# Fitting a minibinder to a Bacteroidota toxin

Oily side chains want to be buried, while charged ones want water or a partner of opposite sign. This site on a Bacteroidota toxin puts the two side by side. The target's L35, F39 and M42 form a hydrophobic stripe along a helix, with V4 and L6 on a nearby strand, but the same helical surface carries K28, R32, K38 and E46. A binder has to cover the first group without stranding the second.

Target sequence: MAKVILRQEAIDDLNDIWDYTFEKWSEKQADRYYLTLKFACMQIGENPELGKQYDGINSNLLGLRTGKHIIFYQQIAEDEIEIIRILHERMDLKNRIDE

Starting minibinder, 64 residues: QNEKLREVKKLVEKGSKEDMDKAMDVMASMTFEDLFEIAKNPEAKKELLKEYFKALKKLGRKPY

Co-folded model of the target and the binder:
């Protein structure tokens, strides 16, 4: 069981996703999609092997696809996972992560 | 141990679609602080995920 911490950019990504989902659908849909993403972050802490490798972006970068988004994370210590970004699957992932 | 988790468990135990809808709203109100505090206890984390999937199933939604 790894401790999961969110980088500030990932927190900002989650808030942007909530805003977008609210505009597109509804507050209830936004809340529930946000919950789905939060639970996925918790599940990554339970099993960091859930994601696939995105070595072409950064070494040791893992990504777990959840809904329309990919949760990017890295192991930063023996018992610590950092959530780096949460990006829409259609984004230019390399450029957004390296920002 | 977490008050929001206790409320979720009560609602899921009642089991109606309305109760499950309320349980989802309580879970949606959880901050990451709430979630990671629950996760310090592996059994509490497992229970939370179990309640979440029960509510999704009753409401006719699949996990993403």
């Amino acid at each position: 069981m790894a401790k999961v911490i969110l980088r500030q950019e990932a927190i900002d990504d989650l808030n942007d996703i909530w805003d977008y989902t609210f505009e597109k659908w509804s507050e209830k849909q936004a809340d529930r999609y946000y919950l789905t993403l939060k639970f996925a972050c918790m599940q990554i802490g339970e099993n960091p092997e859930l994601g696939k490798q995105y070595d072409g972006i950064n070494s040791n970068l893992l990504g777990l696809r959840t809904g329309k988004h990919i949760i990017f994370y890295q192991q930063i210590a023996e018992d610590e996972i950092e959530i780096i970004r949460i990006l829409h699957e259609r984004m230019d992932l390399k450029n957004r992560i390296d920002e | 141990q977490n008050e929001k988790l206790r409320e979720v468990k009560k609602l899921v135990e009642k089991g109606s679609k309305e109760d499950m809808d309320k349980a989802m709203d309580v879970m949606a109100s959880m901050t990451f602080e709430d979630l990671f505090e629950i996760a310090k206890n592996p059994e509490a984390k497992k229970e939370l995920l179990k309640e979440y999937f029960k509510a999704l199933k009753k409401l006719g939604r699949k996990p993403y």

At the start, the binder's helix 2 meets the target's K28 and R32, helix 3 reaches toward the strand, and helix 4 lies over the target's F39. Each round makes one or more substitutions in the best design so far and is compared with it. All structures and binding effects here come from computation, with none measured at the bench.

## Helix 4 and the tail

Round 1 tries F53H in helix 4, and predicted affinity holds about level. The phenylalanine only grazes the target's Q43, whereas histidine forms a hydrogen bond with it. An exposed bond like this may be worth little, since water can satisfy both partners. F53 stays.

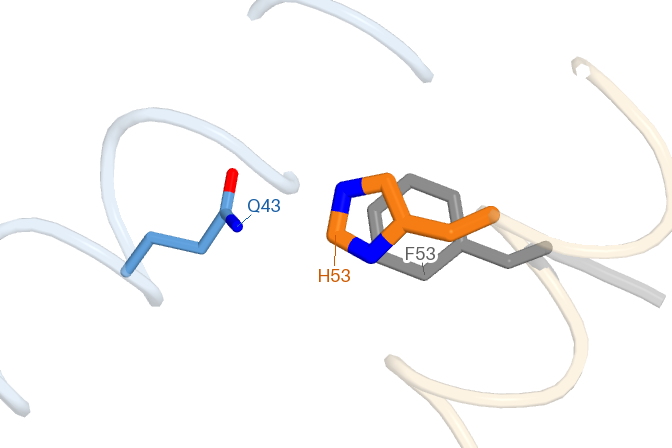
F53H beside the target's Q43, with the old side chain in gray, the new one in orange and target residues in blue. Each close-up shows one of several predicted models, with close polar atoms joined by dashes; the description keeps to bonds found in a majority of the models.

Round 2 makes Y52M, also in helix 4, and gives a poorer predicted binder. The tyrosine rests on the target's L35 and F39 and hydrogen-bonds to its T36. The variant cannot be placed reliably on the target, so its contacts are unknown. Perhaps a slender, flexible methionine fills this spot less firmly.

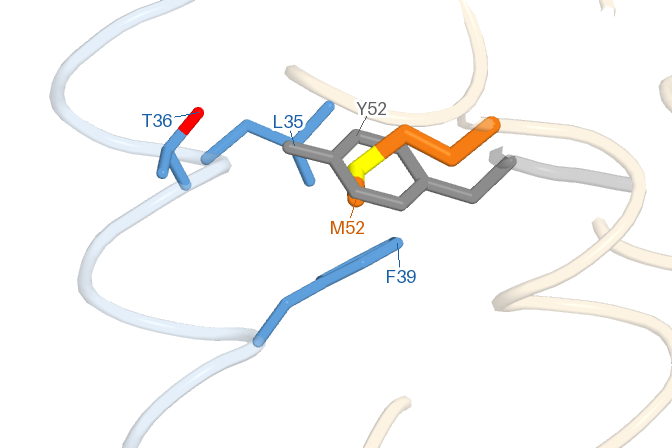
Y52M with the target's L35, T36 and F39.

With P42V in round 3, predicted affinity is essentially unchanged. Neither proline nor valine makes lasting contact with the target from this helix 4 position, so there is probably little to gain or lose. The proline is kept.

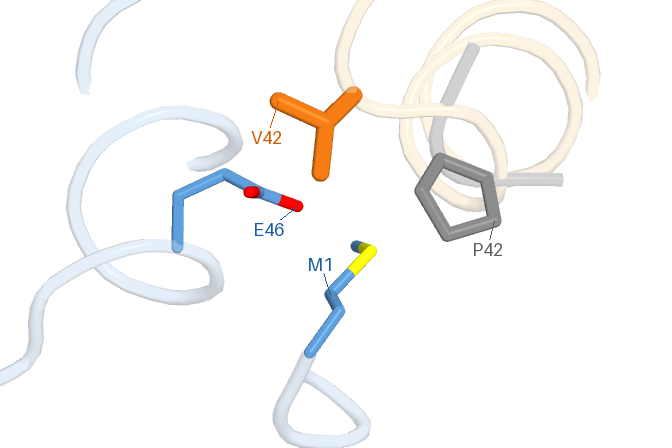
P42V with the target's M1 and E46.

Round 4 reverses a charge in the binder's tail loop with R61E, and predicted affinity rises. The arginine only brushes the target's Q29, but glutamate forms a salt bridge with the target's R32. A negative charge plausibly suits this positive patch better than another arginine does. This becomes the best design so far.

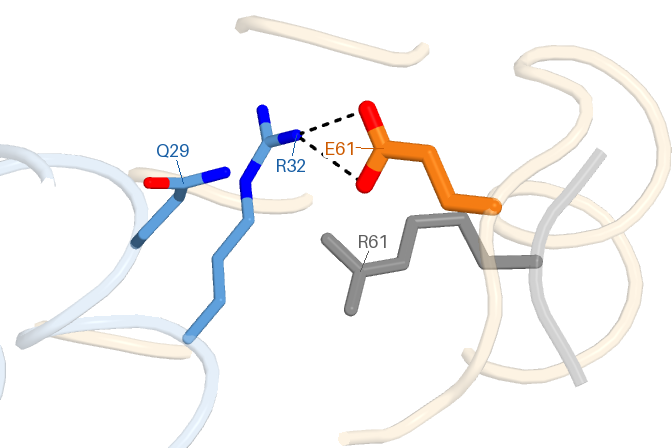
R61E with the target's Q29 and R32.

## Along the hydrophobic stripe

Round 5 combines F36R in helix 3 with K45A in helix 4, leaving predicted affinity about where it was. The binder's F36 lies against the target's M1, V4 and M42, while arginine finds no steady partner. K45 packs against the target's M42 and E46 and forms a salt bridge with the latter, while alanine touches M1 instead. The binder's M24, L48 and L49 pick up contacts, which may offset the losses. Neither substitution is kept.

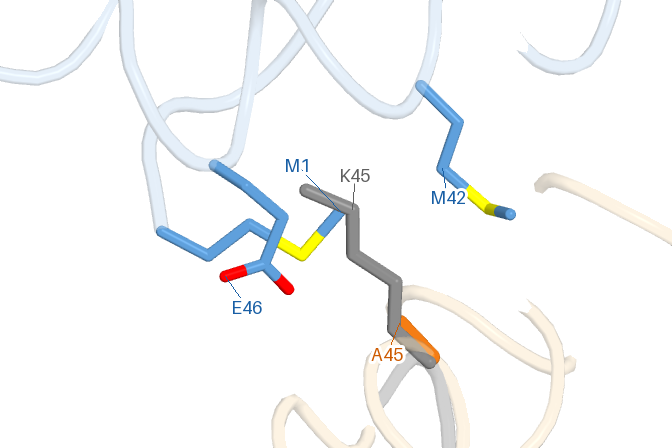
K45A with the target's M1, M42 and E46, the old binder overlaid on the new pose.

Y52L, in round 6, gives neither a better nor a poorer predicted binder. Leucine still covers the target's L35 and F39 but cannot hydrogen-bond to T36. The tail rearranges, losing the binder's E61 salt bridge, while its D25 gains one with the target's K28. Together with round 2, this suggests that position 52 needs a well-fitting hydrophobic shape more than a hydroxyl. Tyrosine remains.

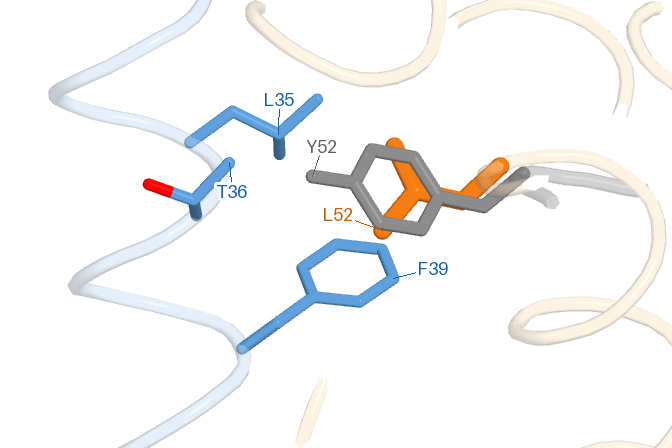
Y52L with the target's L35, T36 and F39.

Round 7 pairs F36Y with A39L, both in helix 3, and predicted affinity falls. Tyrosine keeps the target's M1 and M42 but loses V4, and leucine reaches only the same methionines that alanine does. The binder's M27 also slips off the target's L35. The added bulk may disturb the fit, though neither substitution can be blamed alone.

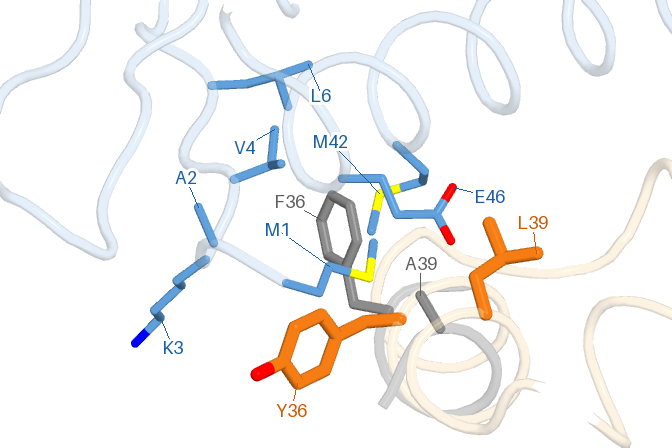
F36Y and A39L with target residues including M1, V4, L6 and M42.

## Helix 2 and the loop after it

In round 8, M24W in helix 2 yields a poorer predicted binder. Methionine lies along the target's R32, and tryptophan extends that contact to the target's L35. However, the binder's D21 loses its salt bridge to R32, and its D25 ends up near the target's like-charged D31. The large ring appears to buy packing at the expense of the surrounding charge pairs.

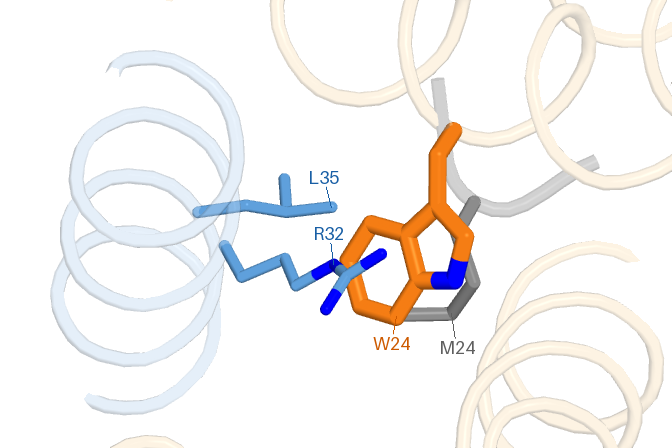
M24W with the target's R32 and L35.

Round 9 brings D21W in helix 2 and L48Y in helix 4, and predicted affinity falls sharply. The binder's D21 forms salt bridges with the target's K28 and R32, and L48 sits against its F39. No trustworthy pose emerges for the variant. Tryptophan cannot replace the charge, and tyrosine may crowd F39, but the two effects cannot be separated.

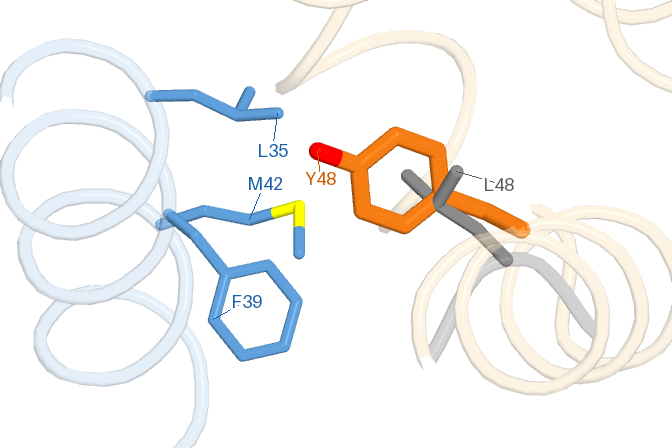
L48Y with the target's L35, F39 and M42.

Predicted affinity falls with round 10's M30I, in the loop between helices 2 and 3. The binder's M30 hydrogen-bonds to the target's K38 through its backbone, and the variant's placement is uncertain. Isoleucine has the same backbone atoms, so the contacts do not explain the result. Its branching near the backbone might alter the loop's shape.

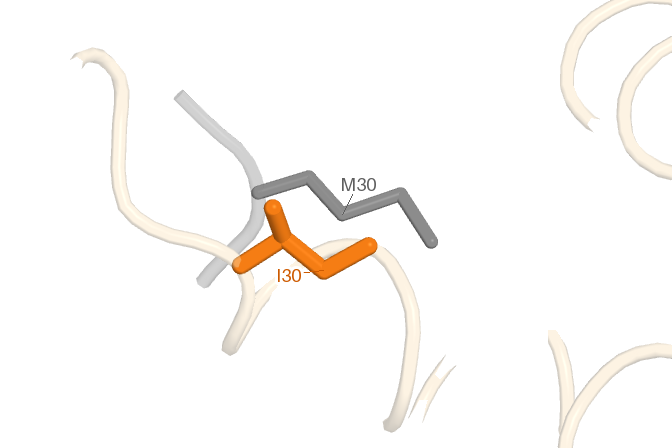
M30I, with no target residue near enough to be drawn.

## Helix 3 between the target's strand and helix

Round 11 trims the binder's helix 3 with L35A, producing a poorer predicted binder. Leucine nestles against the target's K38, F39 and M42, whereas alanine hardly reaches K38 and M42 and misses F39. Neighboring residues gain contacts, but these apparently cannot make up for a gap in the middle of the interface.

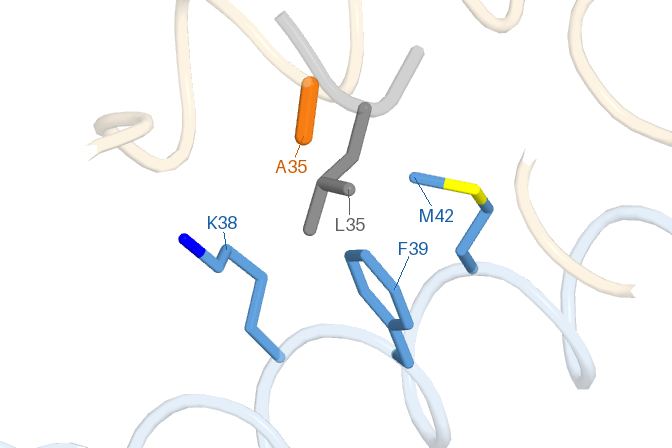
The binder's L35A with the target's K38, F39 and M42.

Round 12 tests V8A in helix 1 with F36Q in helix 3, and the result is a much poorer predicted binder, with no dependable pose. The binder's V8 has no persistent target contact, so any effect there would probably act through the fold. Glutamine puts a polar amide where F36 covers the target's M1, V4 and M42. That may be costly, although round 5 tolerates arginine here alongside a different substitution.

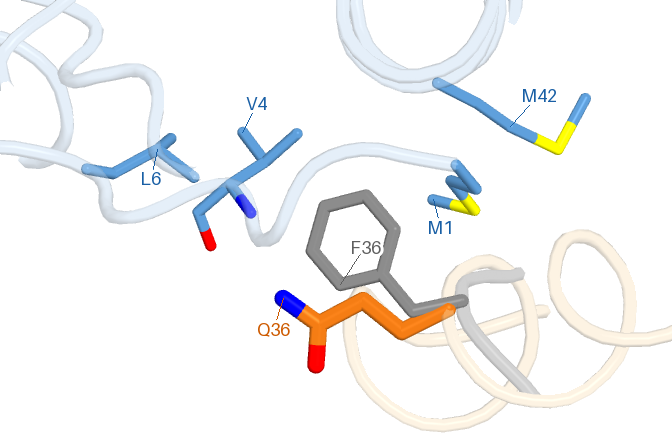
F36Q with the target's M1, V4, L6 and M42, the variant overlaid on the earlier design's pose.

Round 13 adds hydroxyls to helix 3 through F32Y and F36Y, and predicted affinity falls. The binder's F32 sits among the target's L6, L14, K38 and C41. Tyrosine keeps K38 and hydrogen-bonds to the target's Y34, but leaves the other residues behind, while Y36 loses steady contact altogether. The hydroxyls may be ill suited to these oily surroundings, though their separate costs are unknown.

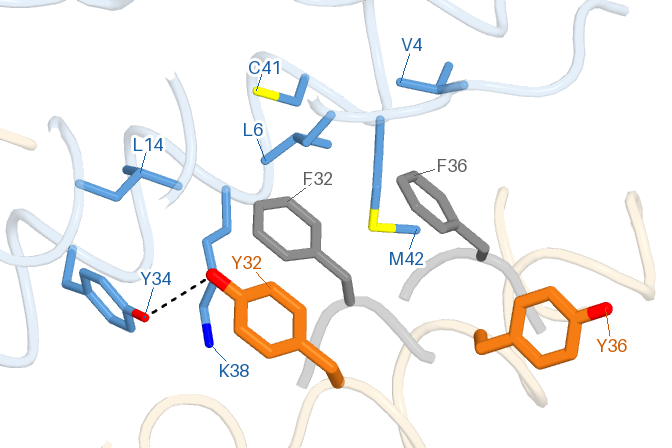
F32Y and F36Y with the target's V4, L6, L14, Y34, K38, C41 and M42.

## Around the target's F39 and M42, and out to the tail

Round 14 joins F36Q to L49Y in helix 4, and predicted affinity falls steeply. Beforehand, the binder's F36 covers the target's M1, V4 and M42, and L49 leans on its F39. Afterward, the complex is too uncertain to read. F36Q is shared with round 12, which makes it a suspect without isolating it.

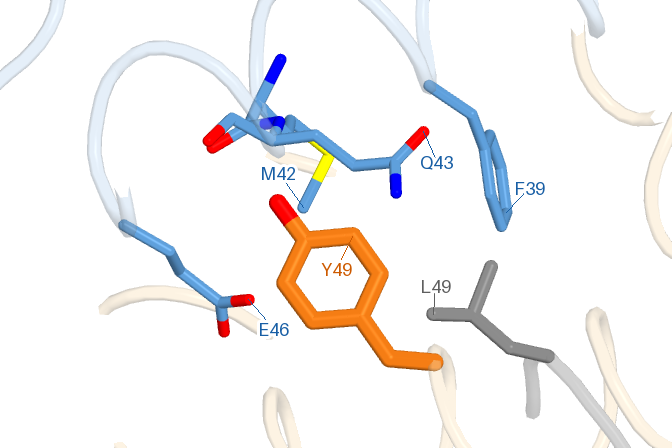
L49Y with the target's F39, M42, Q43 and E46.

Round 15 couples K45F with L49Y, both in helix 4, and gives a much better predicted binder. Phenylalanine keeps the lysine's packing against the target's M42 and E46, without the salt bridge. Tyrosine extends from the target's F39 to Q43, and the binder's F32 gains contact with M42. Broader aromatic coverage may explain the gain, which belongs to the pair. It also points further toward F36Q as the trouble in round 14. Both substitutions enter the best design so far.

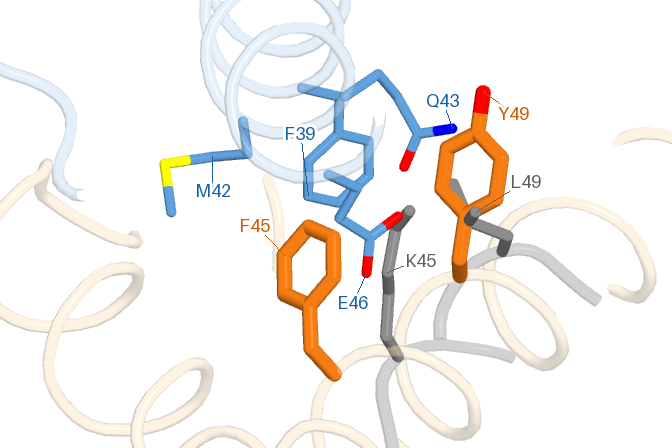
K45F and L49Y with the target's F39, M42, Q43 and E46.

After F32M in round 16, predicted affinity falls a long way. Methionine, here in helix 3, still reaches the target's L6, K38 and M42 but loses the ring's contacts with L14 and C41. The tyrosine in round 13 loses those too, suggesting that this pocket favors phenylalanine's particular shape and lack of polarity.

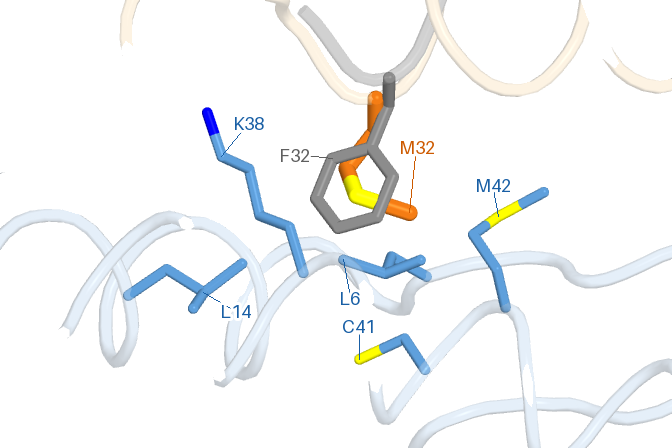
F32M with the target's L6, L14, K38, C41 and M42.

Round 17 makes F45A in helix 4 and Y64F at the tail's tip, and predicted affinity rises. Alanine gives up the ring's packing on the target's M42 and scarcely meets E46. Y64 touches only the target's G67, while phenylalanine also settles against its Y33 and T36, perhaps because it has no hydroxyl to keep hydrated. The binder's F36 also gains the target's M1 and L6. Credit cannot be divided, but a ring at position 45 is evidently dispensable here. This is now the best design so far.

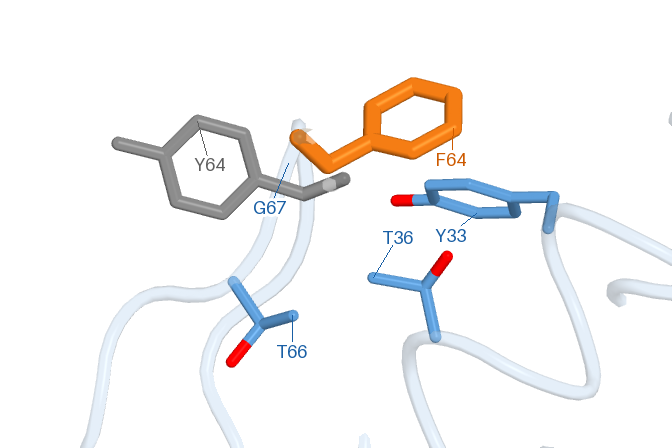
Y64F with the target's Y33, T36, T66 and G67.

Round 18 introduces L48E in helix 4 and E61Q in the tail, giving a far poorer predicted binder that cannot be positioned with confidence. Glutamate puts a charge where leucine contacts the target's F39, and glutamine removes the charge that pairs with the target's R32. Either could hurt, although round 6 loses that salt bridge at no net cost.

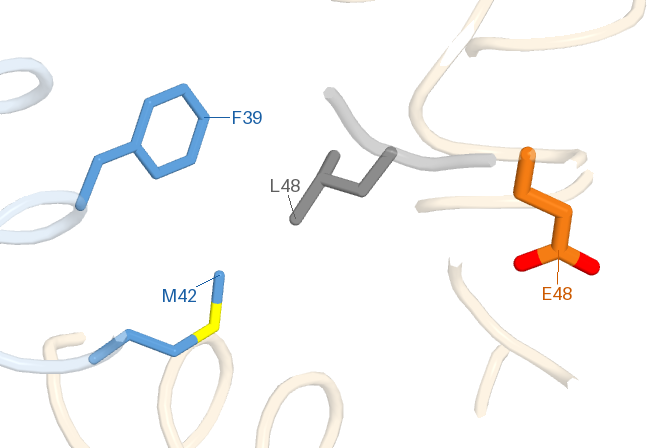
L48E with the target's F39 and M42, the variant overlaid on the earlier design's pose.

## What this target wants

The best design overall comes from round 17 and differs from the start by K45A, L49Y, R61E and Y64F. It is a far better predicted binder than the starting design, and its interface is modelled with confidence.

Final sequence: QNEKLREVKKLVEKGSKEDMDKAMDVMASMTFEDLFEIAKNPEAAKELYKEYFKALKKLGEKPF

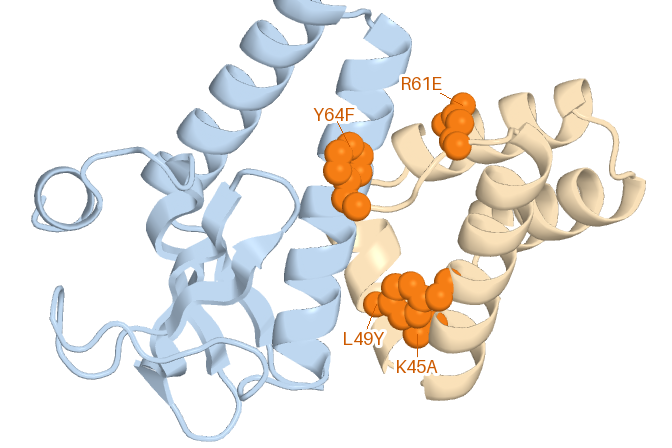
The whole final complex, with the target in pale blue, the binder in pale orange and side chains that differ from the start as orange spheres.

The predictions favor a hydrophobic center. The clearest preferences are phenylalanine at binder position 32, filling the pocket by the target's L6, L14 and C41, and leucine at binder position 35, against the target's K38, F39 and M42. The binder's L48, Y49 and Y52 surround the target's F39, with leucine also tolerated at 52. F36 covers the target's strand and F64 rests by its Y33, though the evidence for L48, Y49, F36 and F64 comes only from paired substitutions. Position 45 can be small.

At the rim, the predictions favor acidic side chains at binder positions 21 and 61, facing the target's positive K28 and R32 patch, along with methionine at 24 and 30. They argue against tryptophan at 24, isoleucine at 30, alanine at 35 and methionine at 32 or 52. More tentatively, they discourage tyrosine at 32, glutamine or tyrosine at 36, and a charge or extra bulk at 48.